Client: What stands out at the site on this target, a multiphosphoryl transfer protein from Lentisphaerota?

Consultant: An exposed methionine near the start of a helix. The structures and outcomes we discuss all come from modelling and have not been checked by experiment.

Client: The target sequence is MSKTTSGIFEIINERGFHARPASLFVQQACVFDSKITVRNEATGDHADGKSLMSLLMLAAARGTKLTIVAEGTDAEEALQFLGEMIAKGFDEE

The starting binder, an 87-residue minibinder, is MEADELLEMLEKLSPEEIYNVLKILDGAGNPKKYEELKKGRVPIKDVKELLERIKEEIEFSDDDEKVMRLVKRLKEIQERVEKELSQ

Structure prediction before any mutation:
Amino acid sequence: MSKTTSGIFEIINERGFHARPASLFVQQACVFDSKITVRNEATGDHADGKSLMSLLMLAAARGTKLTIVAEGTDAEEALQFLGEMIAKGFDEE
Amino acid sequence: MEADELLEMLEKLSPEEIYNVLKILDGAGNPKKYEELKKGRVPIKDVKELLERIKEEIEFSDDDEKVMRLVKRLKEIQERVEKELSQ
């Protein structure tokens, strides 16, 4: 059964949501069937979570809060996994 | 190689080739998308080489402002080509 779930996550790594984190995010988001939408809470801009270039255009710096919305049968797993990536700072300083 | 040179090489491709390169870049280099490349104006080998060079400039540059400028230009090209192909 399809579900919609969302969460808010803060960018904590020094360089923010630059190309390497965004690429890792897209690679993982594409594993899930759910539709993934990311909103930059500082600007109000939205991006498809499976689009590298759209995510980069968010220009989310350290300290920026992102709302992730997942919609699909694996929405809760997707949100949890993607949220953890952000919470761990994409394993970078 | 400078980002301007890479964009110049990209613009020499056919609209369908450009569209496919940008779709692969947008999906973070999903290997399955490489199999969808078709021969067009330029040999497939050269298209793949260009794609990898652009991906490298995006993912491994330590100059975030340069990457953002490159991405913005790529998005503009993507929008133009998508409009051309839909017409």
């Amino acid at each position: 059964m399809s579900k919609t779930t969302s969460g808010i996550f803060e960018i904590i790594n020094e360089r923010g949501f630059h190309a390497r984190p965004a690429s890792l995010f897209v690679q993982q988001a594409c594993v899930f069937d759910s539709k993934i939408t990311v909103r930059n809470e500082a600007t109000g801009d939205h991006a498809d979570g499976k689009s590298l270039m759209s995510l980069l255009m968010l220009a989310a710096a350290r300290g920026t809060k992102l709302t992730i919305v997942a919609e699909g049968t694996d929405a809760e797993e997707a949100l949890q996994f993607l949220g953890e990536m952000i919470a761990k700072g994409f394993d970078e300083e | 190689m400078e980002a301007d040179e890479l964009l110049e090489m990209l613009e020499k491709l056919s609209p369908e080739e450009i569209y496919n390169v940008l779709k692969i870049l947008d999906g973070a280099g999903n290997p399955k998308k490489y199999e969808e490349l078709k021969k067009g104006r330029v040999p497939i080998k050269d298209v793949k080489e260009l794609l990898e060079r652009i991906k490298e400039e995006i993912e491994f540059s330590d100059d975030d402002e340069k990457v953002m400028r490159l991405v913005k230009r790529l998005k503009e090209i993507q929008e133009r080509v998508e409009k051309e192909l839909s017409q």

How do they meet?

Consultant: That methionine, target M53, lies against binder D26, V71, L74 and K75. Binder D26 also hydrogen-bonds to target S51 and the backbone of L52 and M53. Binder M68, V71 and K72 cover target L56 and M57 between them, while binder D64 forms a salt bridge with target R15. Every mutation is in the binder, and each mutant is compared with the template, the best design so far.

Client: Do E52D and S86A leave the binder holding the target better or worse?

Consultant: Neither; predicted binding is about equal. These positions, in helices 4 and 5, have no steady target contact before or after. The starting design remains the template.

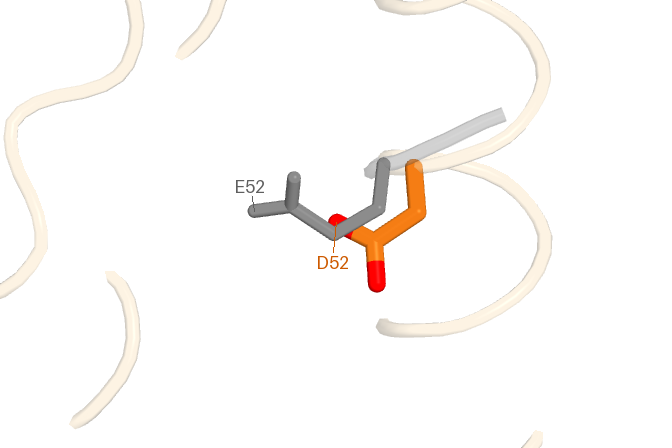
E52D, with no target residue near enough to draw; close-ups show old side chains in gray, new ones in orange and target residues in blue. Dashes in these pictures mark polar contacts in a single prediction; only those that persist from model to model count as bonds in the text.

Client: Which way do L6I, E56M and E59V shift affinity?

Consultant: Upward, by prediction. In helix 4, E59 hydrogen-bonds to target S23; valine gives up that bond but still rests against the serine. Positions 6 and 56 make no steady contact. Shedding charge near the interface may help, though no single mutation can take the credit. This mutant becomes the template.

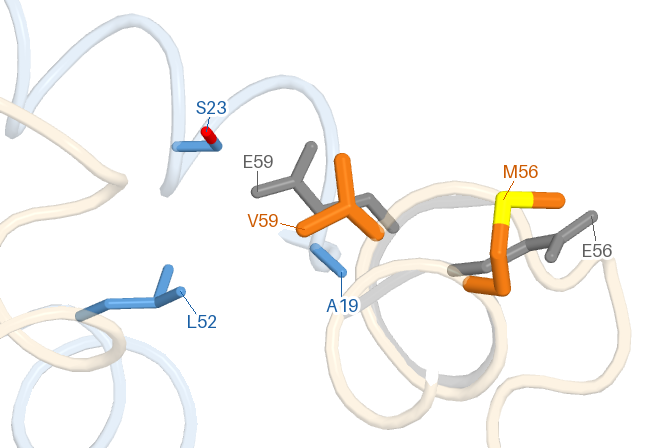
E59V and E56M, with target A19, S23 and L52.

Client: K48R with K83R would impair recognition. True?

Consultant: Not true; recognition is predicted to improve. Both keep their positive charge and neither engages the target, but binder K75 gains a hydrogen bond to target S54. Any benefit is presumably indirect. Both arginines join the template.

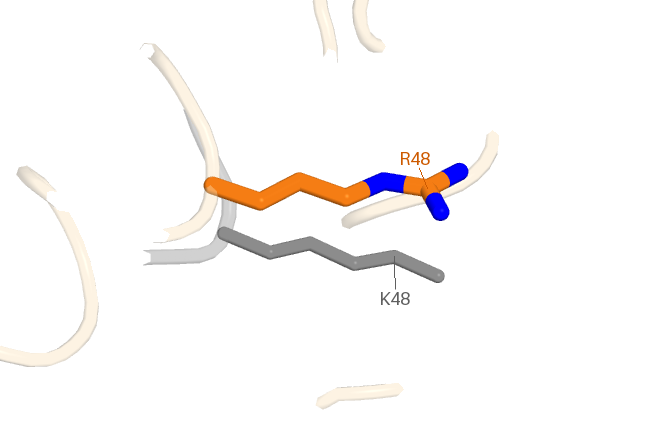
K48R, with no target residue near enough to draw.

Client: Can N20S, E52D and Q78N be regarded as beneficial?

Consultant: No, the model finds them highly detrimental. Binder Q78, in helix 5, grazes target M53, and the shorter asparagine no longer does. Positions 20 and 52 stay out of contact. Binder A28 gains a backbone hydrogen bond to target Q27, but the bond from binder K75 to target S54 disappears, which may contribute. The template stays.

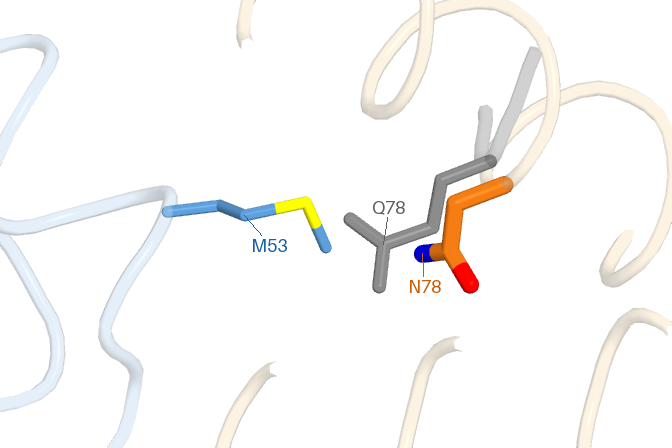
Q78N, with target M53.

Client: Is binding better or worse with I54L and V71A?

Consultant: Far worse, as modelled. V71 in helix 5 nestles among target M53, L56 and M57, whereas alanine only brushes them, and binder K75 loses its packing against M53. Binder position 54 has no steady contact either way. A hollow in the hydrophobic interface is the likely cost.

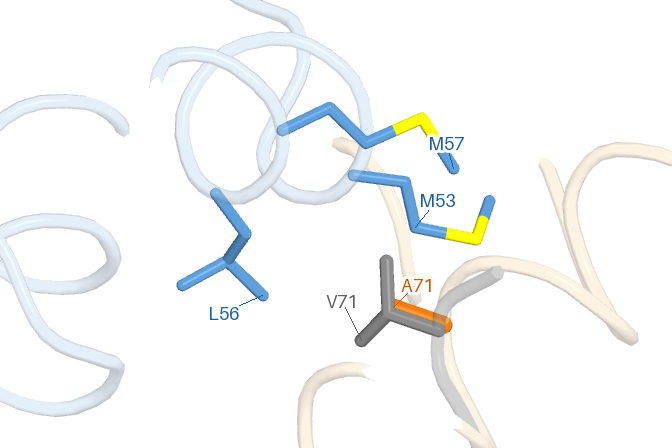
V71A, with target M53, L56 and M57.

Client: Where does affinity go with E52D, K55L and V71A?

Consultant: Sharply downward, the model predicts. Here A71 keeps target M53 and L56 but loses M57, and binder K75 shifts from M53 to M57. Binder M68 newly meets target A59, and binder A28 bonds to target Q27, apparently without compensating. Binder positions 52 and 55 remain uninvolved. Both V71A mutants suffer, suggesting that valine's bulk matters, so the template keeps it.

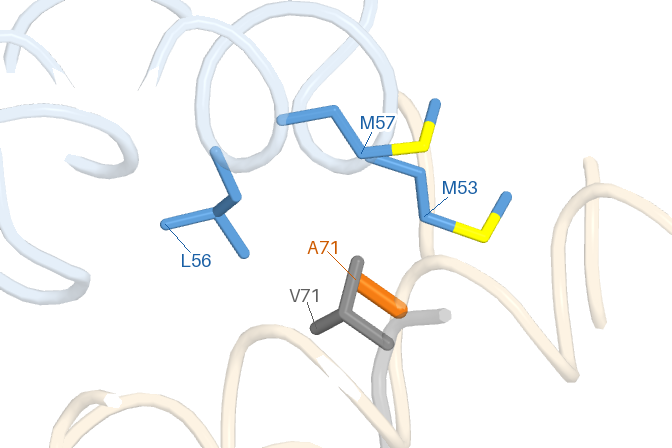
V71A, with target M53, L56 and M57.

Client: Is it true that P15A with E52D would impair recognition?

Consultant: True, recognition is expected to suffer. Neither binder P15, in helix 2, nor E52 holds the target, and nor do their replacements, so contacts don't explain this. Neither mutation is kept.

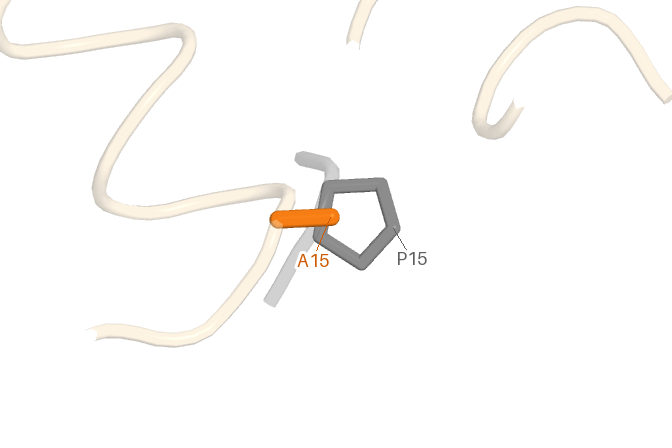
P15A, with no target residue near enough to draw.

Client: Do D64K, K72R and Q78F benefit engagement?

Consultant: No, they are predicted to be very harmful, and the binder has no reliable placement. In the template, D64 in helix 5 pairs with target R15 and leans on H18; lysine would set positive charge against that arginine. Bulkier residues at 72 and 78 might also crowd target M57 and M53, respectively.

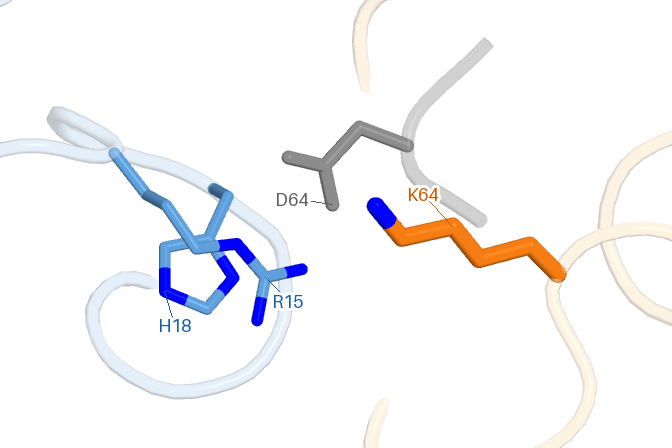
D64K laid onto the earlier design's pose, with target R15 and H18.

Client: Does the mutant with L25Y, G27Y and D64Y bind more or less tightly than the template?

Consultant: Much less tightly in the prediction, which cannot settle on a bound arrangement. In helix 2, binder L25 skims target L52 and M53, and binder G27 skims target V26 and K50. Tyrosines may not fit there, and Y64 lacks the charge to pair with target R15.

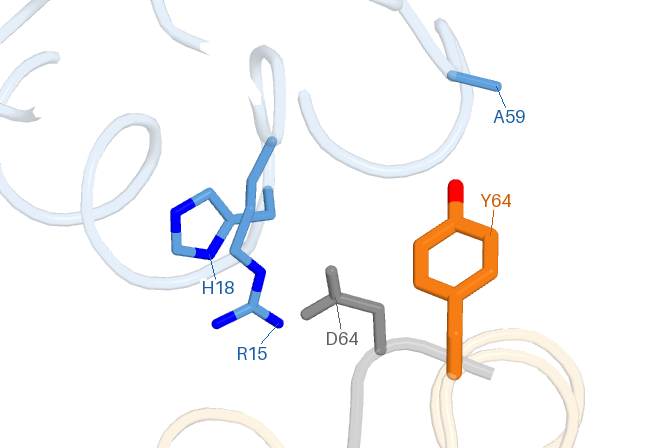
D64Y, with target R15, H18 and A59.

Client: Predict the direction of affinity for E52D with E76K.

Consultant: Downward; affinity is expected to drop. E76K reverses a charge in helix 5, but neither position contacts the target before or after. Binder A28 even gains a backbone bond to target Q27, so the contacts leave the drop unexplained. The template is unchanged.

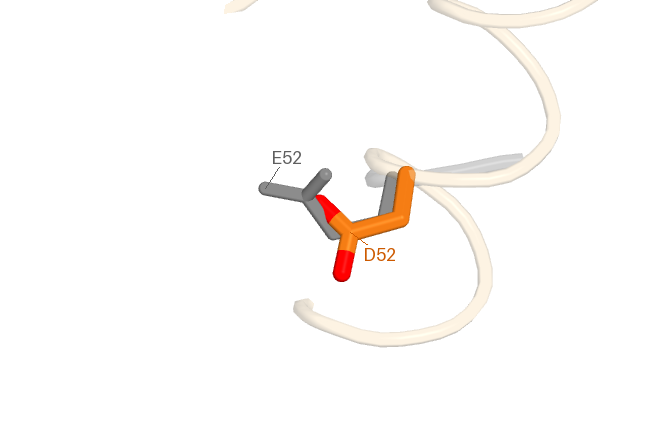
E52D, with no target residue near enough to draw.

Client: L51I with E52D would impair recognition. Is that so?

Consultant: Yes, modelled recognition is weaker. These neighbours in binder helix 4 make no steady target contact in either form. Isoleucine and aspartate suit helices less well than leucine and glutamate, though that is only a possible cause.

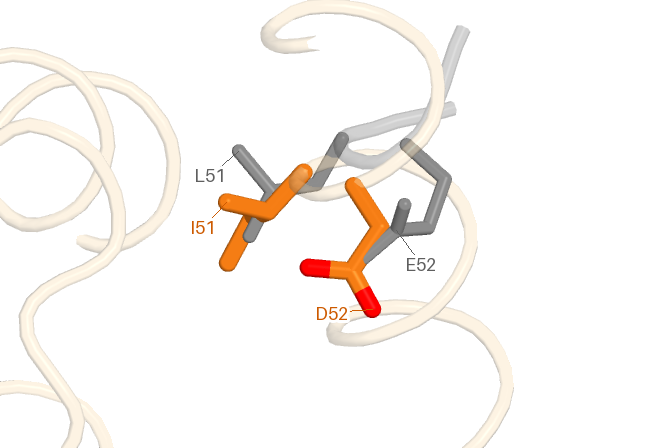
L51I and E52D, with no target residue near enough to draw.

Client: Are L22T, D26N and D62T beneficial?

Consultant: No, they look severely detrimental in the model, and the docking becomes uncertain. In the template, L22 lies against target M53 and loop residue D62 just reaches target R15. D26, in helix 2, appears to cap the target helix beginning at L52, where free backbone NH groups favor negative charge. Asparagine keeps the shape without the charge, while threonine at 22 offers less hydrophobic surface.

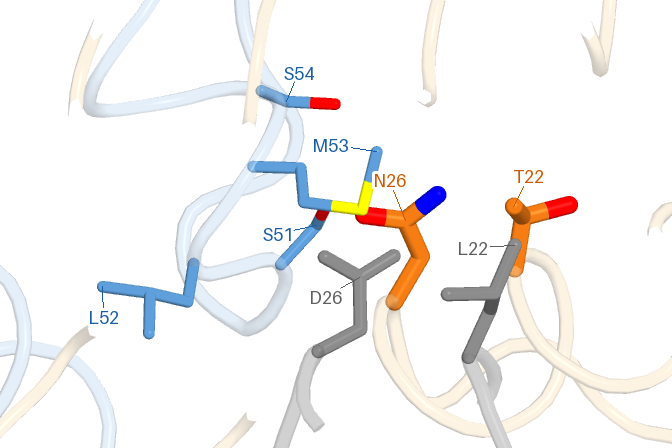
D26N and L22T, with target S51, L52, M53 and S54.

Client: With D26A, D62E and D64P, is binding better or worse?

Consultant: Far worse by prediction, with no dependable complex. Alanine's side chain cannot hydrogen-bond to target S51 or the nearby backbone, and proline cannot form the salt bridge to target R15. E62 keeps its charge, but probably cannot make up for losing both polar anchors.

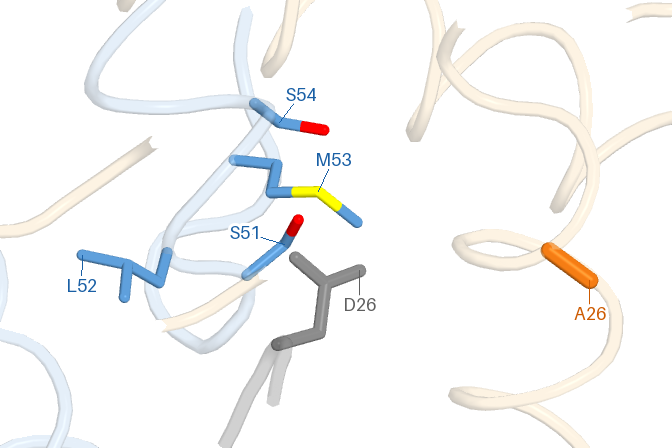
D26A laid onto the earlier design's pose, with target S51, L52, M53 and S54.

Client: How does affinity move with D64E and K75T?

Consultant: Steeply down, as computed, and the binder's position is unresolved. Glutamate retains the charge facing target R15 but is longer. Threonine is probably too short to copy K75, which lies along target M53 and bonds to S54. Either mutation could be responsible.

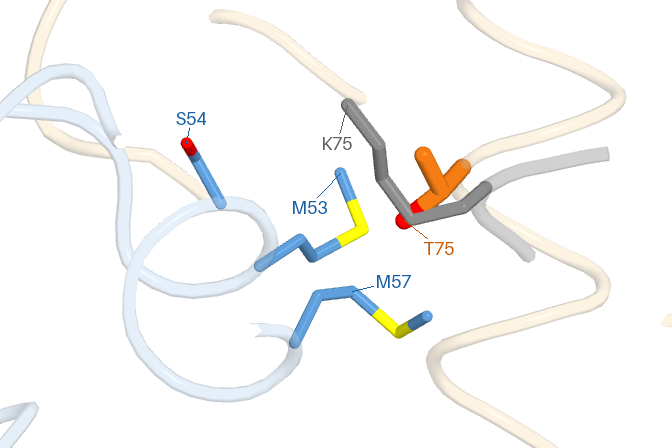
K75T, with target M53, S54 and M57.

Client: Would D26S, D62E and V67S impair recognition?

Consultant: Yes, predicted recognition falls greatly, and no trustworthy binding mode emerges. Serine can hydrogen-bond, but lacks the charge and reach D26 brings to target S51, L52 and M53. V67S puts a polar group where helix 5 lightly meets target A19 and L56, and D62E lengthens a side chain near target R15.

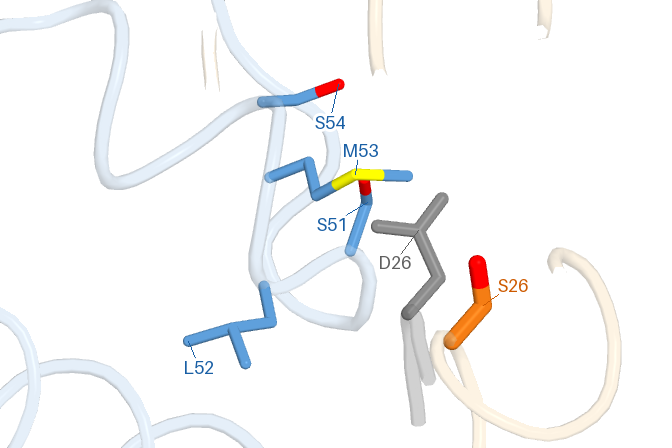
D26S laid onto the earlier design's pose, with target S51, L52, M53 and S54.

Client: Can D62L with K75E be counted as beneficial?

Consultant: No, the pair is predicted to be strongly detrimental, leaving the placement in doubt. Leucine removes a negative charge near target R15. Glutamate at 75 is shorter than lysine and oppositely charged, so it may not preserve the contacts with target M53 and S54.

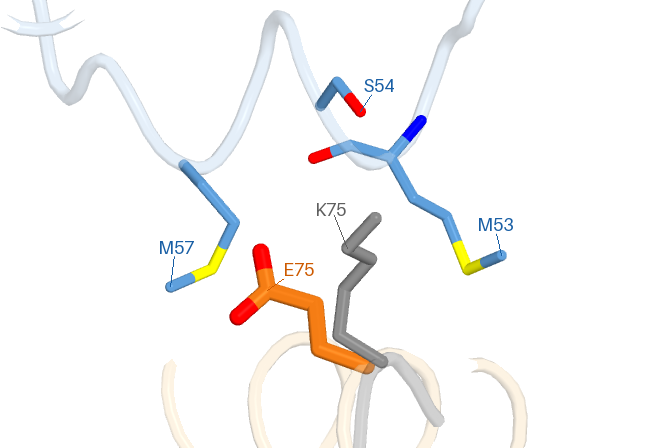
K75E, with target M53, S54 and M57.

Client: Do E2S, E16R and D26A leave the binder gripping the target better or worse?

Consultant: Much worse, according to the model, which finds no convincing fit. Binder E2 and E16 have no steady target contact in the template. That points to the lost D26 side-chain bonds around target S51, though D26A is not isolated.

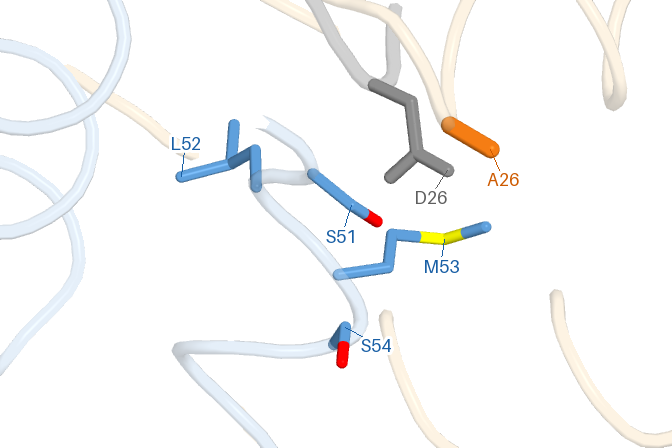
D26A, with target S51, L52, M53 and S54.

Client: Which way do E52D, M56E and R83K take affinity?

Consultant: Well downward, in the prediction. None of these positions holds the target before or after, so contacts offer no explanation. M56E and R83K each undo part of an earlier improved mutant, hinting at indirect effects. E52D recurs in many weaker mutants, but also in a neutral one, so its share is unclear.

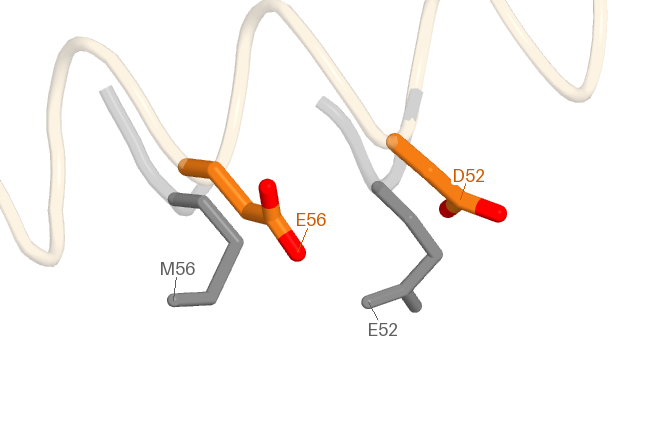
E52D and M56E, with no target residue near enough to draw.

Client: Which design comes out best?

Consultant: The template carrying L6I, K48R, E56M, E59V and K83R. Its interface is confidently modelled, and it is predicted to bind far better than the start.

Its sequence is MEADEILEMLEKLSPEEIYNVLKILDGAGNPKKYEELKKGRVPIKDVRELLERIKMEIVFSDDDEKVMRLVKRLKEIQERVERELSQ

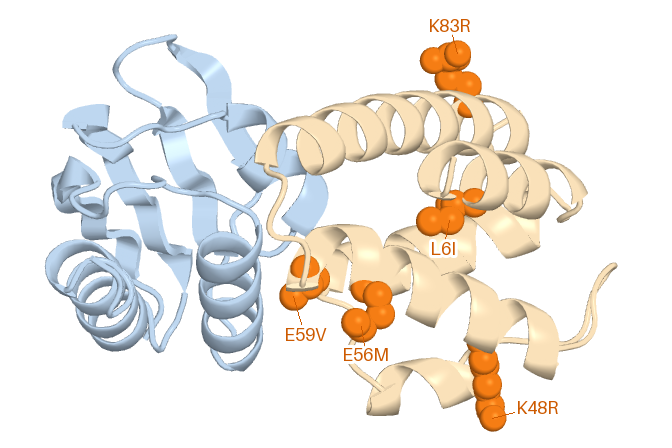
The final complex, with the target pale blue, the binder pale orange and side chains that differ from the start as orange spheres.

Client: What does this target want from a binder?

Consultant: The predictions favor hydrophobic cover for target M53, L56 and M57, supplied by binder L22, M68, V71 and L74 and the long side chains of K72 and K75, with K75 also bonding to target S54. They favor an aspartate at binder 26 for target S51 and the adjoining backbone, and another at binder 64 for target R15 and H18. At binder 59, valine is acceptable in place of a hydrogen-bonding glutamate.

Since the mutations come in groups, these preferences are inferences. The predictions argue against shrinking V71, replacing D26, D64 or K75, putting aromatics at binder 25 and 27, and assuming that positions outside the interface are free to change.